The target, a four helix bundle protein from Chitinophagaceae: MENKYVDLEQRTERFSLAIRDFCVKIKKDTINLEYIKQVVRSAGSVGANYIEANDGLGNKDKKMKIRISKKEAKESAYWLRHVLVYEKVDLEKIKLELISEAQQLVLIFAAILRKLDD

The starting binder, a nanobody numbered sequentially along its chain: QVQLVESGGGLVQPGGSLRLSCAASGFTLTEANMYWVRQAPGKGPEWLSHMHYDGSFIKYTDSVKGRFTISRDNAKNTLYLQMNSLKPDDTAVYYCVAFIEKDIFMEYWGQGTQVTVSS

Folding the sequences together gives this model.
Amino acid sequence: MENKYVDLEQRTERFSLAIRDFCVKIKKDTINLEYIKQVVRSAGSVGANYIEANDGLGNKDKKMKIRISKKEAKESAYWLRHVLVYEKVDLEKIKLELISEAQQLVLIFAAILRKLDD
Amino acid sequence: QVQLVESGGGLVQPGGSLRLSCAASGFTLTEANMYWVRQAPGKGPEWLSHMHYDGSFIKYTDSVKGRFTISRDNAKNTLYLQMNSLKPDDTAVYYCVAFIEKDIFMEYWGQGTQVTVSS
């Protein structure tokens, strides 16, 4: 069975787990703790709202949940830019890769919303 | 007012090359993460390449790696996609997309430019 939306549920979960794993690796100072709280929440919300969108909702409610998923993906990229990695090259690379994944998710959700507006 | 205008598309034979341009206004490219995305008929959008605002972090999707090159000219405020060794499967509308640092809730799309690879 082929279903793009099942693959996207898995992709959003991998994103949230990758954010968790990144946050485990970064320095836990007073500043970073605030940014970690924000990005862990937003990254988890991406998939949580998308799974809910697929749970038999009407078209209007589905669009609303997907808009929330898109917003949370943008917010995840925003908070990632704020996390301090103190010039550690490997962590900077991971941060940039996670920002890229968040923005790719934004593009995917934007495309889904355009289809649902038809 | 943010605007992205793609150009450089057209009809090309398999194996040929095209260079796409994306002229940006209302922001500078150094304020944004820039993406090239394409959409073929009957398919969802496919991200191809992106460049982070500082120009140093560049990524490509596997299907275009080695054939396509993203670049920019900050003086002209223009993003480029050099496309070599074009295949019929590259036929699509190509868009540039901007994620501007100061506008965290908007992604900005150009109008798109058509690329057709056919004998």

The nanobody sits against the target's helices. One stretch of the site runs from L96 to A111, mixing hydrophobic side chains such as V106 and L107 with polar ones such as S100 and Q103. Another, from K70 to R81, is rich in positive charge, includes the aromatic Y78, and faces the binder's CDR3 loop.

All structures and binding effects here are predicted by computer, and none has been measured. Each step makes one or more swaps in the binder and compares the result with the baseline, the best design so far.

The first step is H52->Y in CDR2, where histidine rests against the target's L96 and I99 and hydrogen bonds to S100. The model finds binding about as likely as before, so the baseline stays. Tyrosine keeps the hydrophobic contacts and bonds to the backbone of L96 and S100, but the binder's N33 and E101 fit less closely against the target, which may cancel any gain.

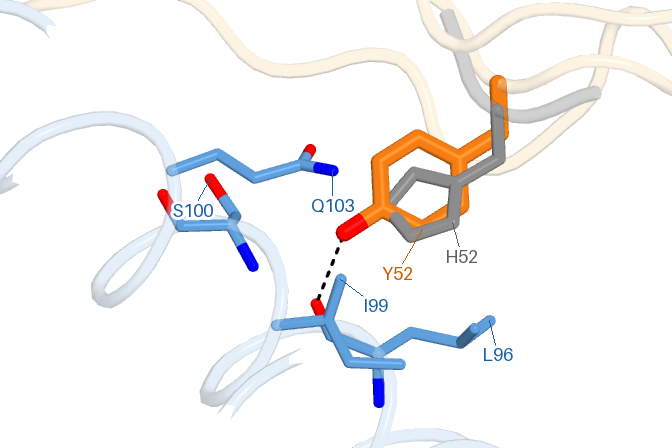
H52->Y near L96, I99, S100 and Q103, with the old side chain in gray, the new one in orange and target residues in blue. Dashes in these pictures mark polar contacts in a single prediction; the text counts only contacts that most of the models share.

Next comes Y35->N + F99->W + I104->V. In CDR1, Y35 hydrogen bonds to the target's Q103 and touches L107. In CDR3, F99 lies against the target's Q103, V106 and L107, and I104 against Y78. The combination is predicted to destabilize the complex severely, leaving no reliable placement for the binder. Shrinking one ring and enlarging another may spoil the fit around L107.

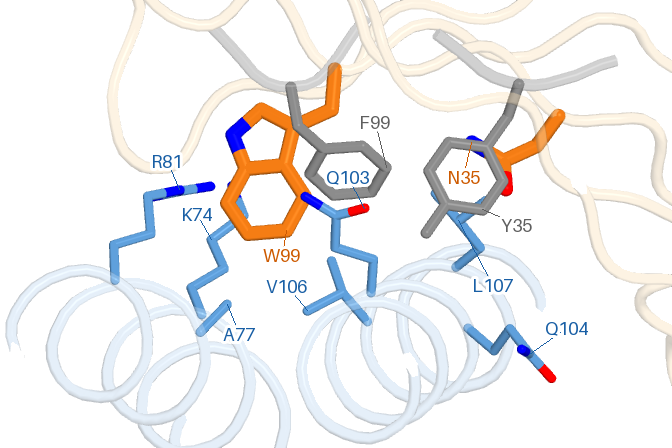
F99->W and Y35->N, with target residues including Q103, V106 and L107.

I104->L rearranges the branching of the side chain that meets the target's Y78. By the model, this variant is less likely to bind. Leucine leaves Y78 and only grazes R81, while the binder's N33, H52 and E101 all lose close contacts. Its shape may sit awkwardly in the loop.

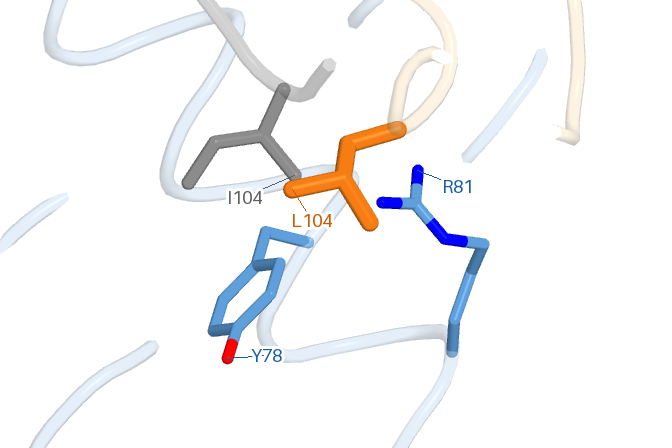
I104->L beside the target's Y78 and R81.

E107->D shortens the CDR3 acid that forms salt bridges with the target's K70 and K74. Predicted binding becomes far less likely, and the model cannot settle on a pose. The charge is the same, so reach probably matters: aspartate is one carbon shorter and may struggle to meet the lysines.

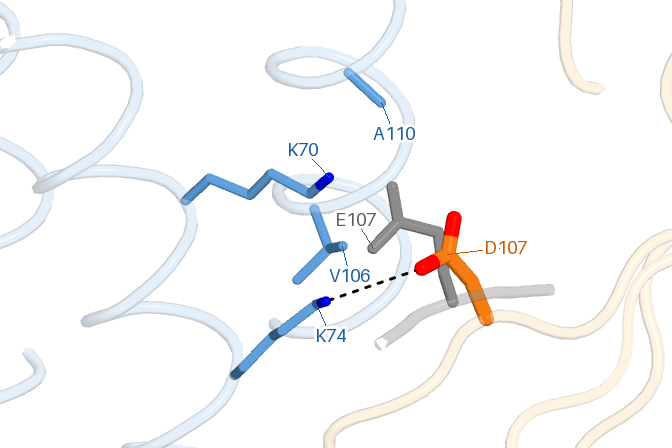
E107->D with the target's K70, K74, V106 and A110.

H52->Y + F99->Y alters the rings facing the target's L96, I99 and S100, and its Q103, V106 and L107, respectively. The pair is predicted to be strongly destabilizing, with no dependable pose. Since H52->Y alone was neutral, suspicion falls on position 99.

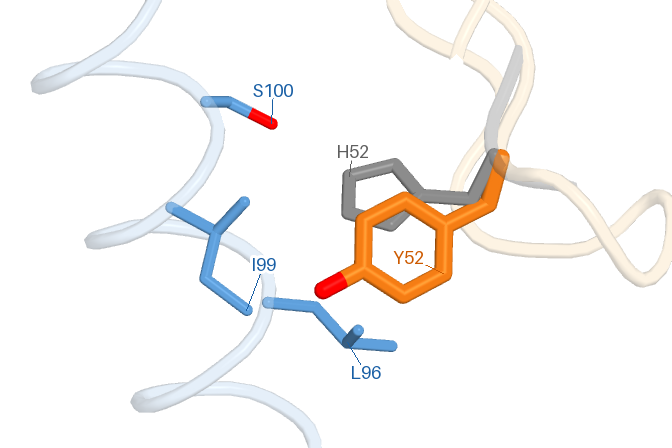
H52->Y near L96, I99 and S100, with the variant laid onto the earlier design's pose.

In Y35->L + F99->T + M106->W, the first two swaps replace the rings against the target's Q103 and L107, and the third replaces a CDR3 methionine that just brushes K74. The model rates binding as much less likely and leaves the binder's position uncertain. Losing both rings could hollow out the interface, though no swap can be singled out.

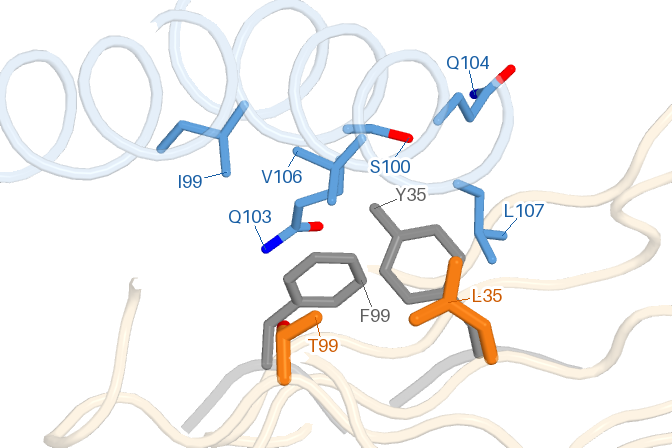
Y35->L and F99->T, with target residues including Q103, V106 and L107.

F99->Y by itself adds a hydroxyl to the ring against the target's Q103, V106 and L107. This is predicted to destabilize the complex greatly, and no convincing pose emerges. The likely reading is a snug, largely hydrophobic spot with no room or partner for a hydroxyl. It would also account for the result with H52->Y + F99->Y.

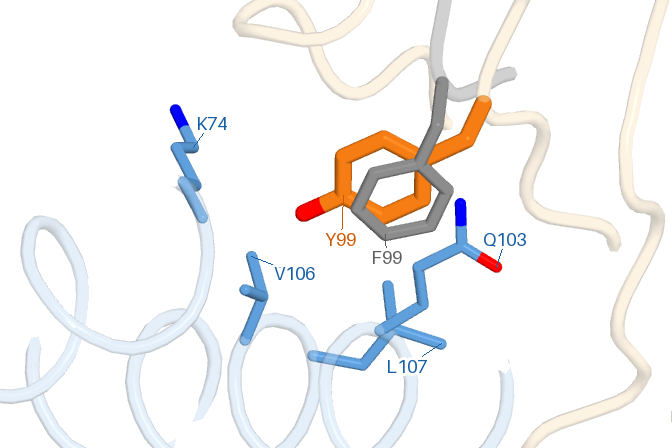
F99->Y among the target's K74, Q103, V106 and L107.

I104->G removes the side chain that leans on the target's Y78. Predicted stability hardly moves, and the baseline is unchanged. Glycine only skims K74 and Y78, and the binder's K59 loses its salt bridge to E97. The neighboring F105 shifts from the target's K71 to A77 and R81, perhaps compensating. Bulk at 104 seems dispensable.

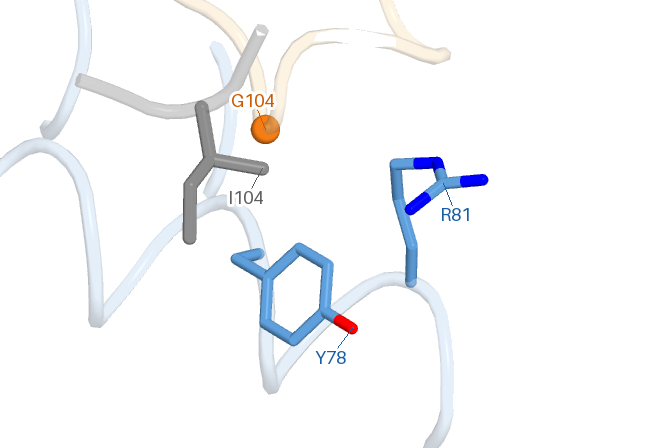
I104->G near the target's Y78 and R81.

I104->V + F105->V trims two CDR3 neighbors, the first touching the target's Y78, the second touching K71 and bonding to K74 through the backbone. Binding is about equally likely by the model, so neither is kept. V104 still reaches Y78, V105 retains the backbone bond, and the binder's M106 adds a backbone bond to K74. Such bonds need no particular side chain, which may explain the tolerance.

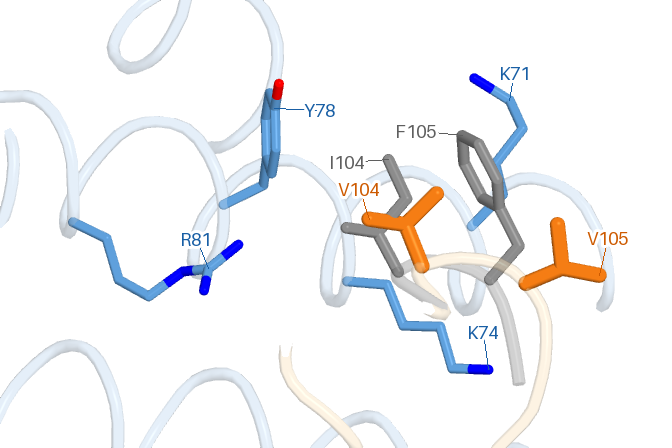
I104->V and F105->V with the target's K71, K74, Y78 and R81.

N33->H + F99->L changes a CDR1 asparagine that hydrogen bonds to the target's Q103, along with the ring against Q103, V106 and L107. A large destabilization is predicted, with no trustworthy pose. Leucine is hydrophobic but may not substitute for a flat ring, and histidine could share the blame.

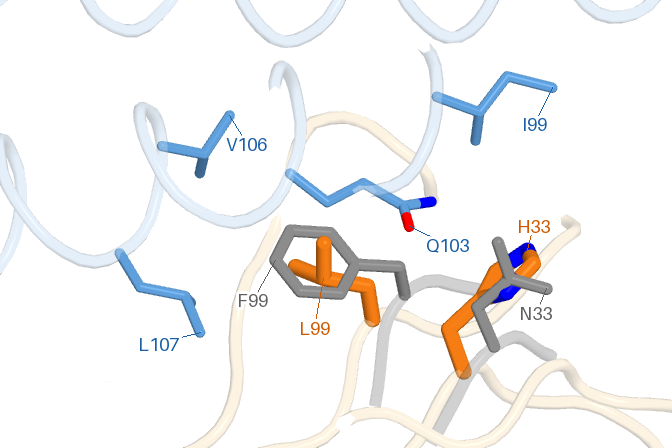
F99->L and N33->H with the target's I99, Q103, V106 and L107.

Y35->M + F57->K + E101->S spans all three loops. Y35 meets the target's Q103 and L107, F57 covers L96 and E97, and E101 forms a salt bridge with R81. This design is far less likely to bind, according to the model, which cannot place it with confidence. Giving up two rings and a charge pair together may simply cost too much.

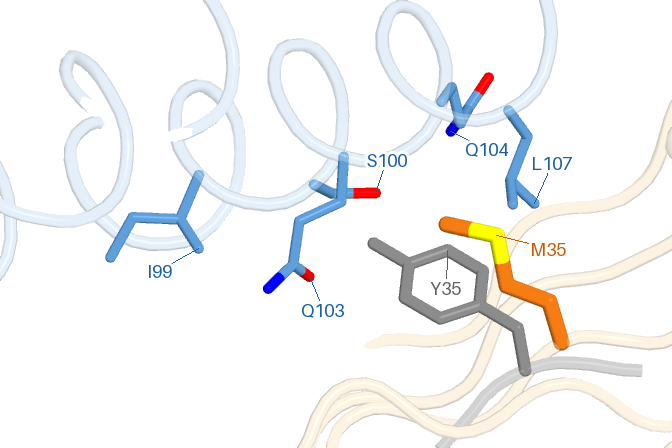
Y35->M with target residues including S100, Q103 and L107.

I104->P puts proline where isoleucine contacts the target's Y78. The swap is predicted to stabilize the complex and enters the baseline. Proline keeps the Y78 contact, while the binder's F105 moves from K71 to E75, and N33 and E101 lose some packing. Proline restricts the backbone, so it may hold CDR3 in a suitable shape.

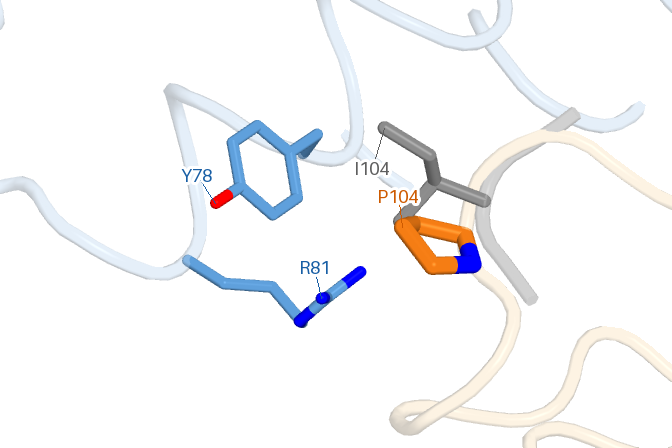
I104->P beside the target's Y78 and R81.

Y35->W + H52->Y enlarges two rings. Y35 touches the target's Q103 and L107, and H52 now rests only on L96. The model makes binding more likely, and both swaps carry forward. W35 keeps the hydrogen bond to Q103 and spreads across S100, Q103, Q104 and L107, while Y52 reaches both L96 and I99. The binder's W47 also gains a hydrogen bond to Q104. Broader coverage of the helix is a plausible cause, though tryptophan is never tested alone.

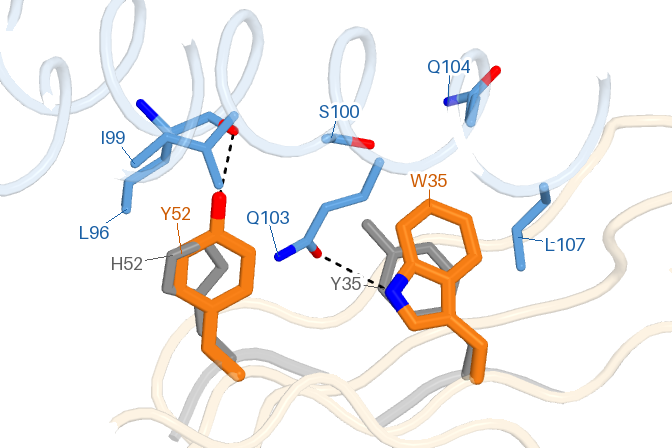
Y35->W and H52->Y with the target's L96, I99, S100, Q103, Q104 and L107.

N33->H on its own replaces the amide that touches and hydrogen bonds to the target's Q103. The predicted complex is less stable. Histidine stays in contact without the bond, and the binder's F105 loses E75. The bulkier ring may fit less comfortably than asparagine.

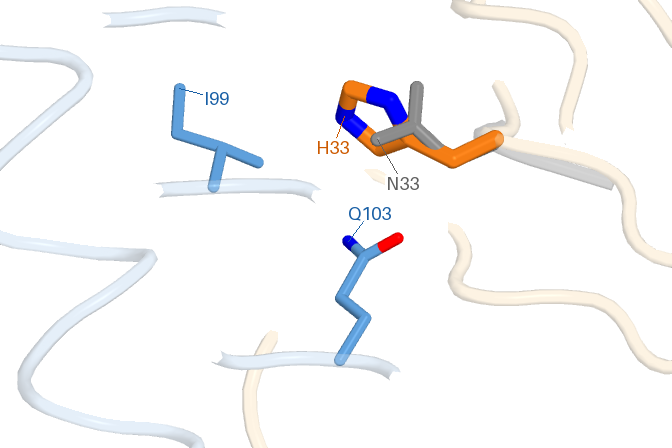
N33->H near the target's I99 and Q103.

With N33->L + Y52->S + Y53->F, the swaps fall on a partner of the target's Q103, the ring over L96 and I99, and a CDR2 residue with no consistent target contact. Modelled binding becomes much less likely, and the pose is unresolved. Serine probably leaves L96 uncovered and leucine cannot hydrogen bond to Q103, but their effects cannot be separated.

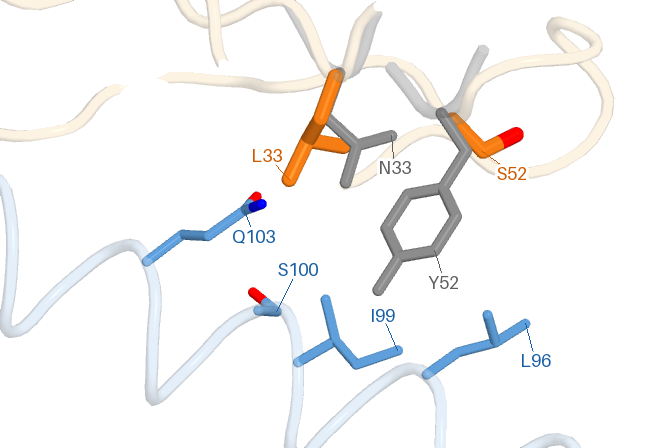
N33->L and Y52->S near L96, I99, S100 and Q103, with the variant laid onto the earlier design's pose.

Y52->F + F57->R + F105->Y changes three aromatics. Y52 lies on the target's L96 and I99, F57 on L96 and E97, and F105 touches E75 and bonds to K74 through the backbone. Together they are predicted to destabilize the complex. F52 keeps its contacts, but R57 holds only L96, Y105 loses E75, and the salt bridge from the binder's K59 to E97 disappears. Arginine finds no partner in E97, and thinner packing may explain the decline.

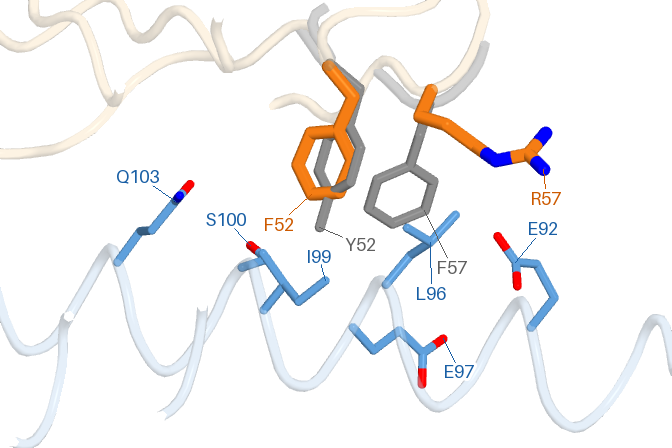
Y52->F and F57->R with target residues including L96, E97 and I99.

M106->E places an acid where methionine lightly touches the target's K74. The prediction is essentially unchanged, and the swap is set aside. Glutamate stays just as marginal and forms no salt bridge, suggesting that an opposite charge nearby is not enough.

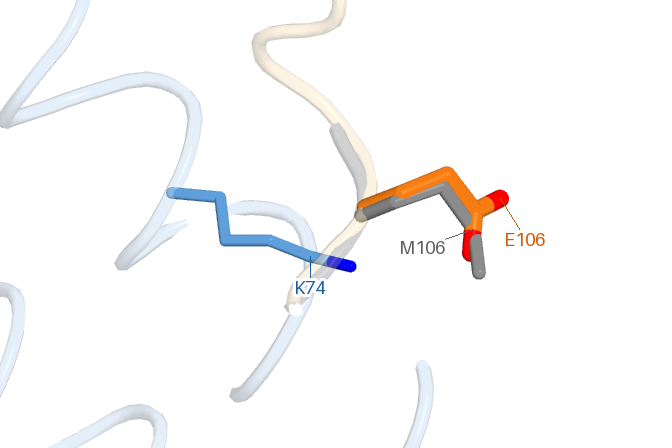
M106->E near the target's K74.

S56->G alters a CDR2 residue with no lasting target contact. By the model, binding is more likely, and glycine joins the baseline. It makes no contact either, but the binder's Y52 gains a hydrogen bond to the backbone of S100 and its V37 reaches L107, while N33 and W109 lose packing. Glycine allows unusual backbone angles and may ease the CDR2 turn.

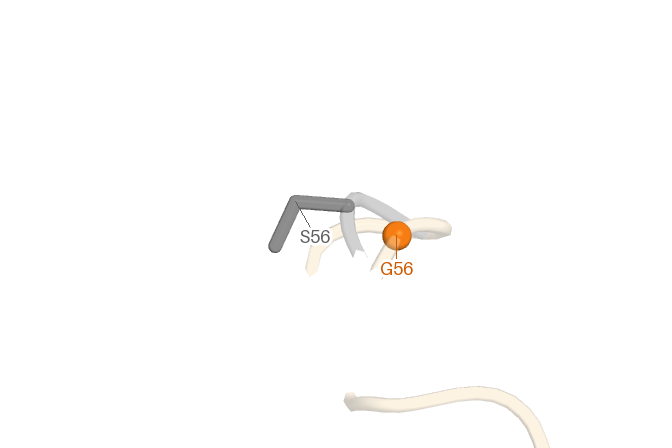
S56->G, with no target residue close enough to be drawn.

L29->I + Y53->P + M106->E combines CDR1 and CDR2 positions that make no regular target contact with the methionine at the edge of the target's K74. The set is predicted to stabilize the complex and becomes the baseline. None of the new residues gains a contact. Elsewhere, the binder's K59 meets S100 and E101 gains a backbone bond to R81, while N33 trades its Q103 hydrogen bond for packing and Y52 loses I99 and its S100 bond. These shifts do not clearly explain the gain. M106->E alone was neutral earlier, so loop shaping at 29 or 53 is a possibility.

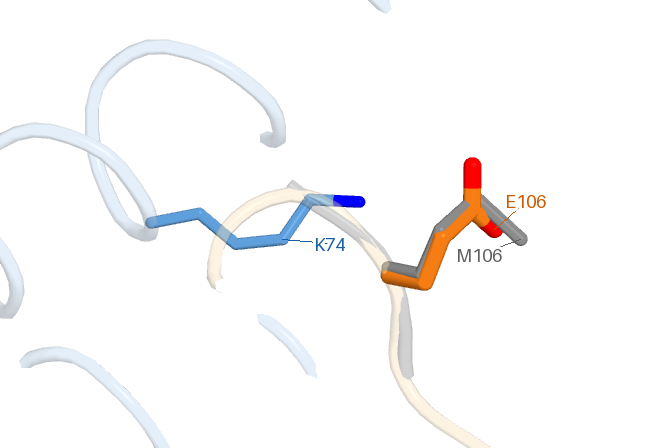
M106->E beside the target's K74.

That design is the best overall, far more likely to bind than the start by the model, and its predicted interface is confident. It carries L29->I + Y35->W + H52->Y + Y53->P + S56->G + I104->P + M106->E.

Its sequence: QVQLVESGGGLVQPGGSLRLSCAASGFTITEANMWWVRQAPGKGPEWLSHMYPDGGFIKYTDSVKGRFTISRDNAKNTLYLQMNSLKPDDTAVYYCVAFIEKDPFEEYWGQGTQVTVSS

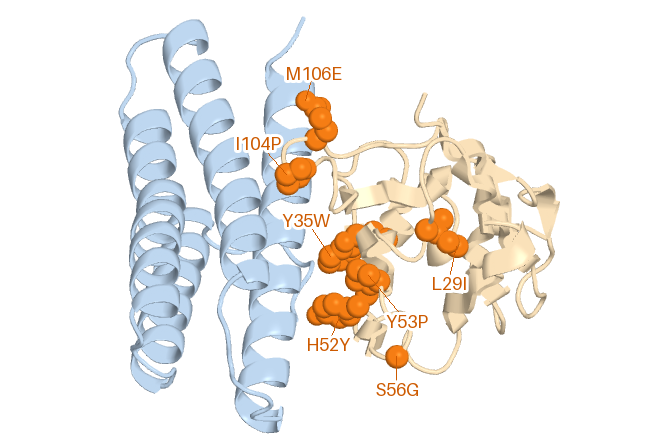
The final complex, with the target in pale blue, the binder in pale orange and side chains that differ from the start as orange spheres.

For this target, the predictions favor aromatic cover along the helix from L96 to L107. The binder's F99 belongs against Q103, V106 and L107: every design replacing it fares far worse, even when the only change is a hydroxyl. Tryptophan at 35 and tyrosine at 52 are favored as a pair, with F57 over the target's L96, H50 bonding to S100, and the framework's W47 and W109 against Q104 and L107. Asparagine suits position 33 better than histidine.

On the positively charged side, the predictions favor a full-length glutamate at binder position 107 for the target's K70 and K74, a backbone bond from 105 to K74, and proline at 104 against Y78. Loop residues off the interface matter too, notably glycine at 56. They argue against aspartate at 107, leucine at 104, and combinations that strip away the rings at 35, 52 or 57.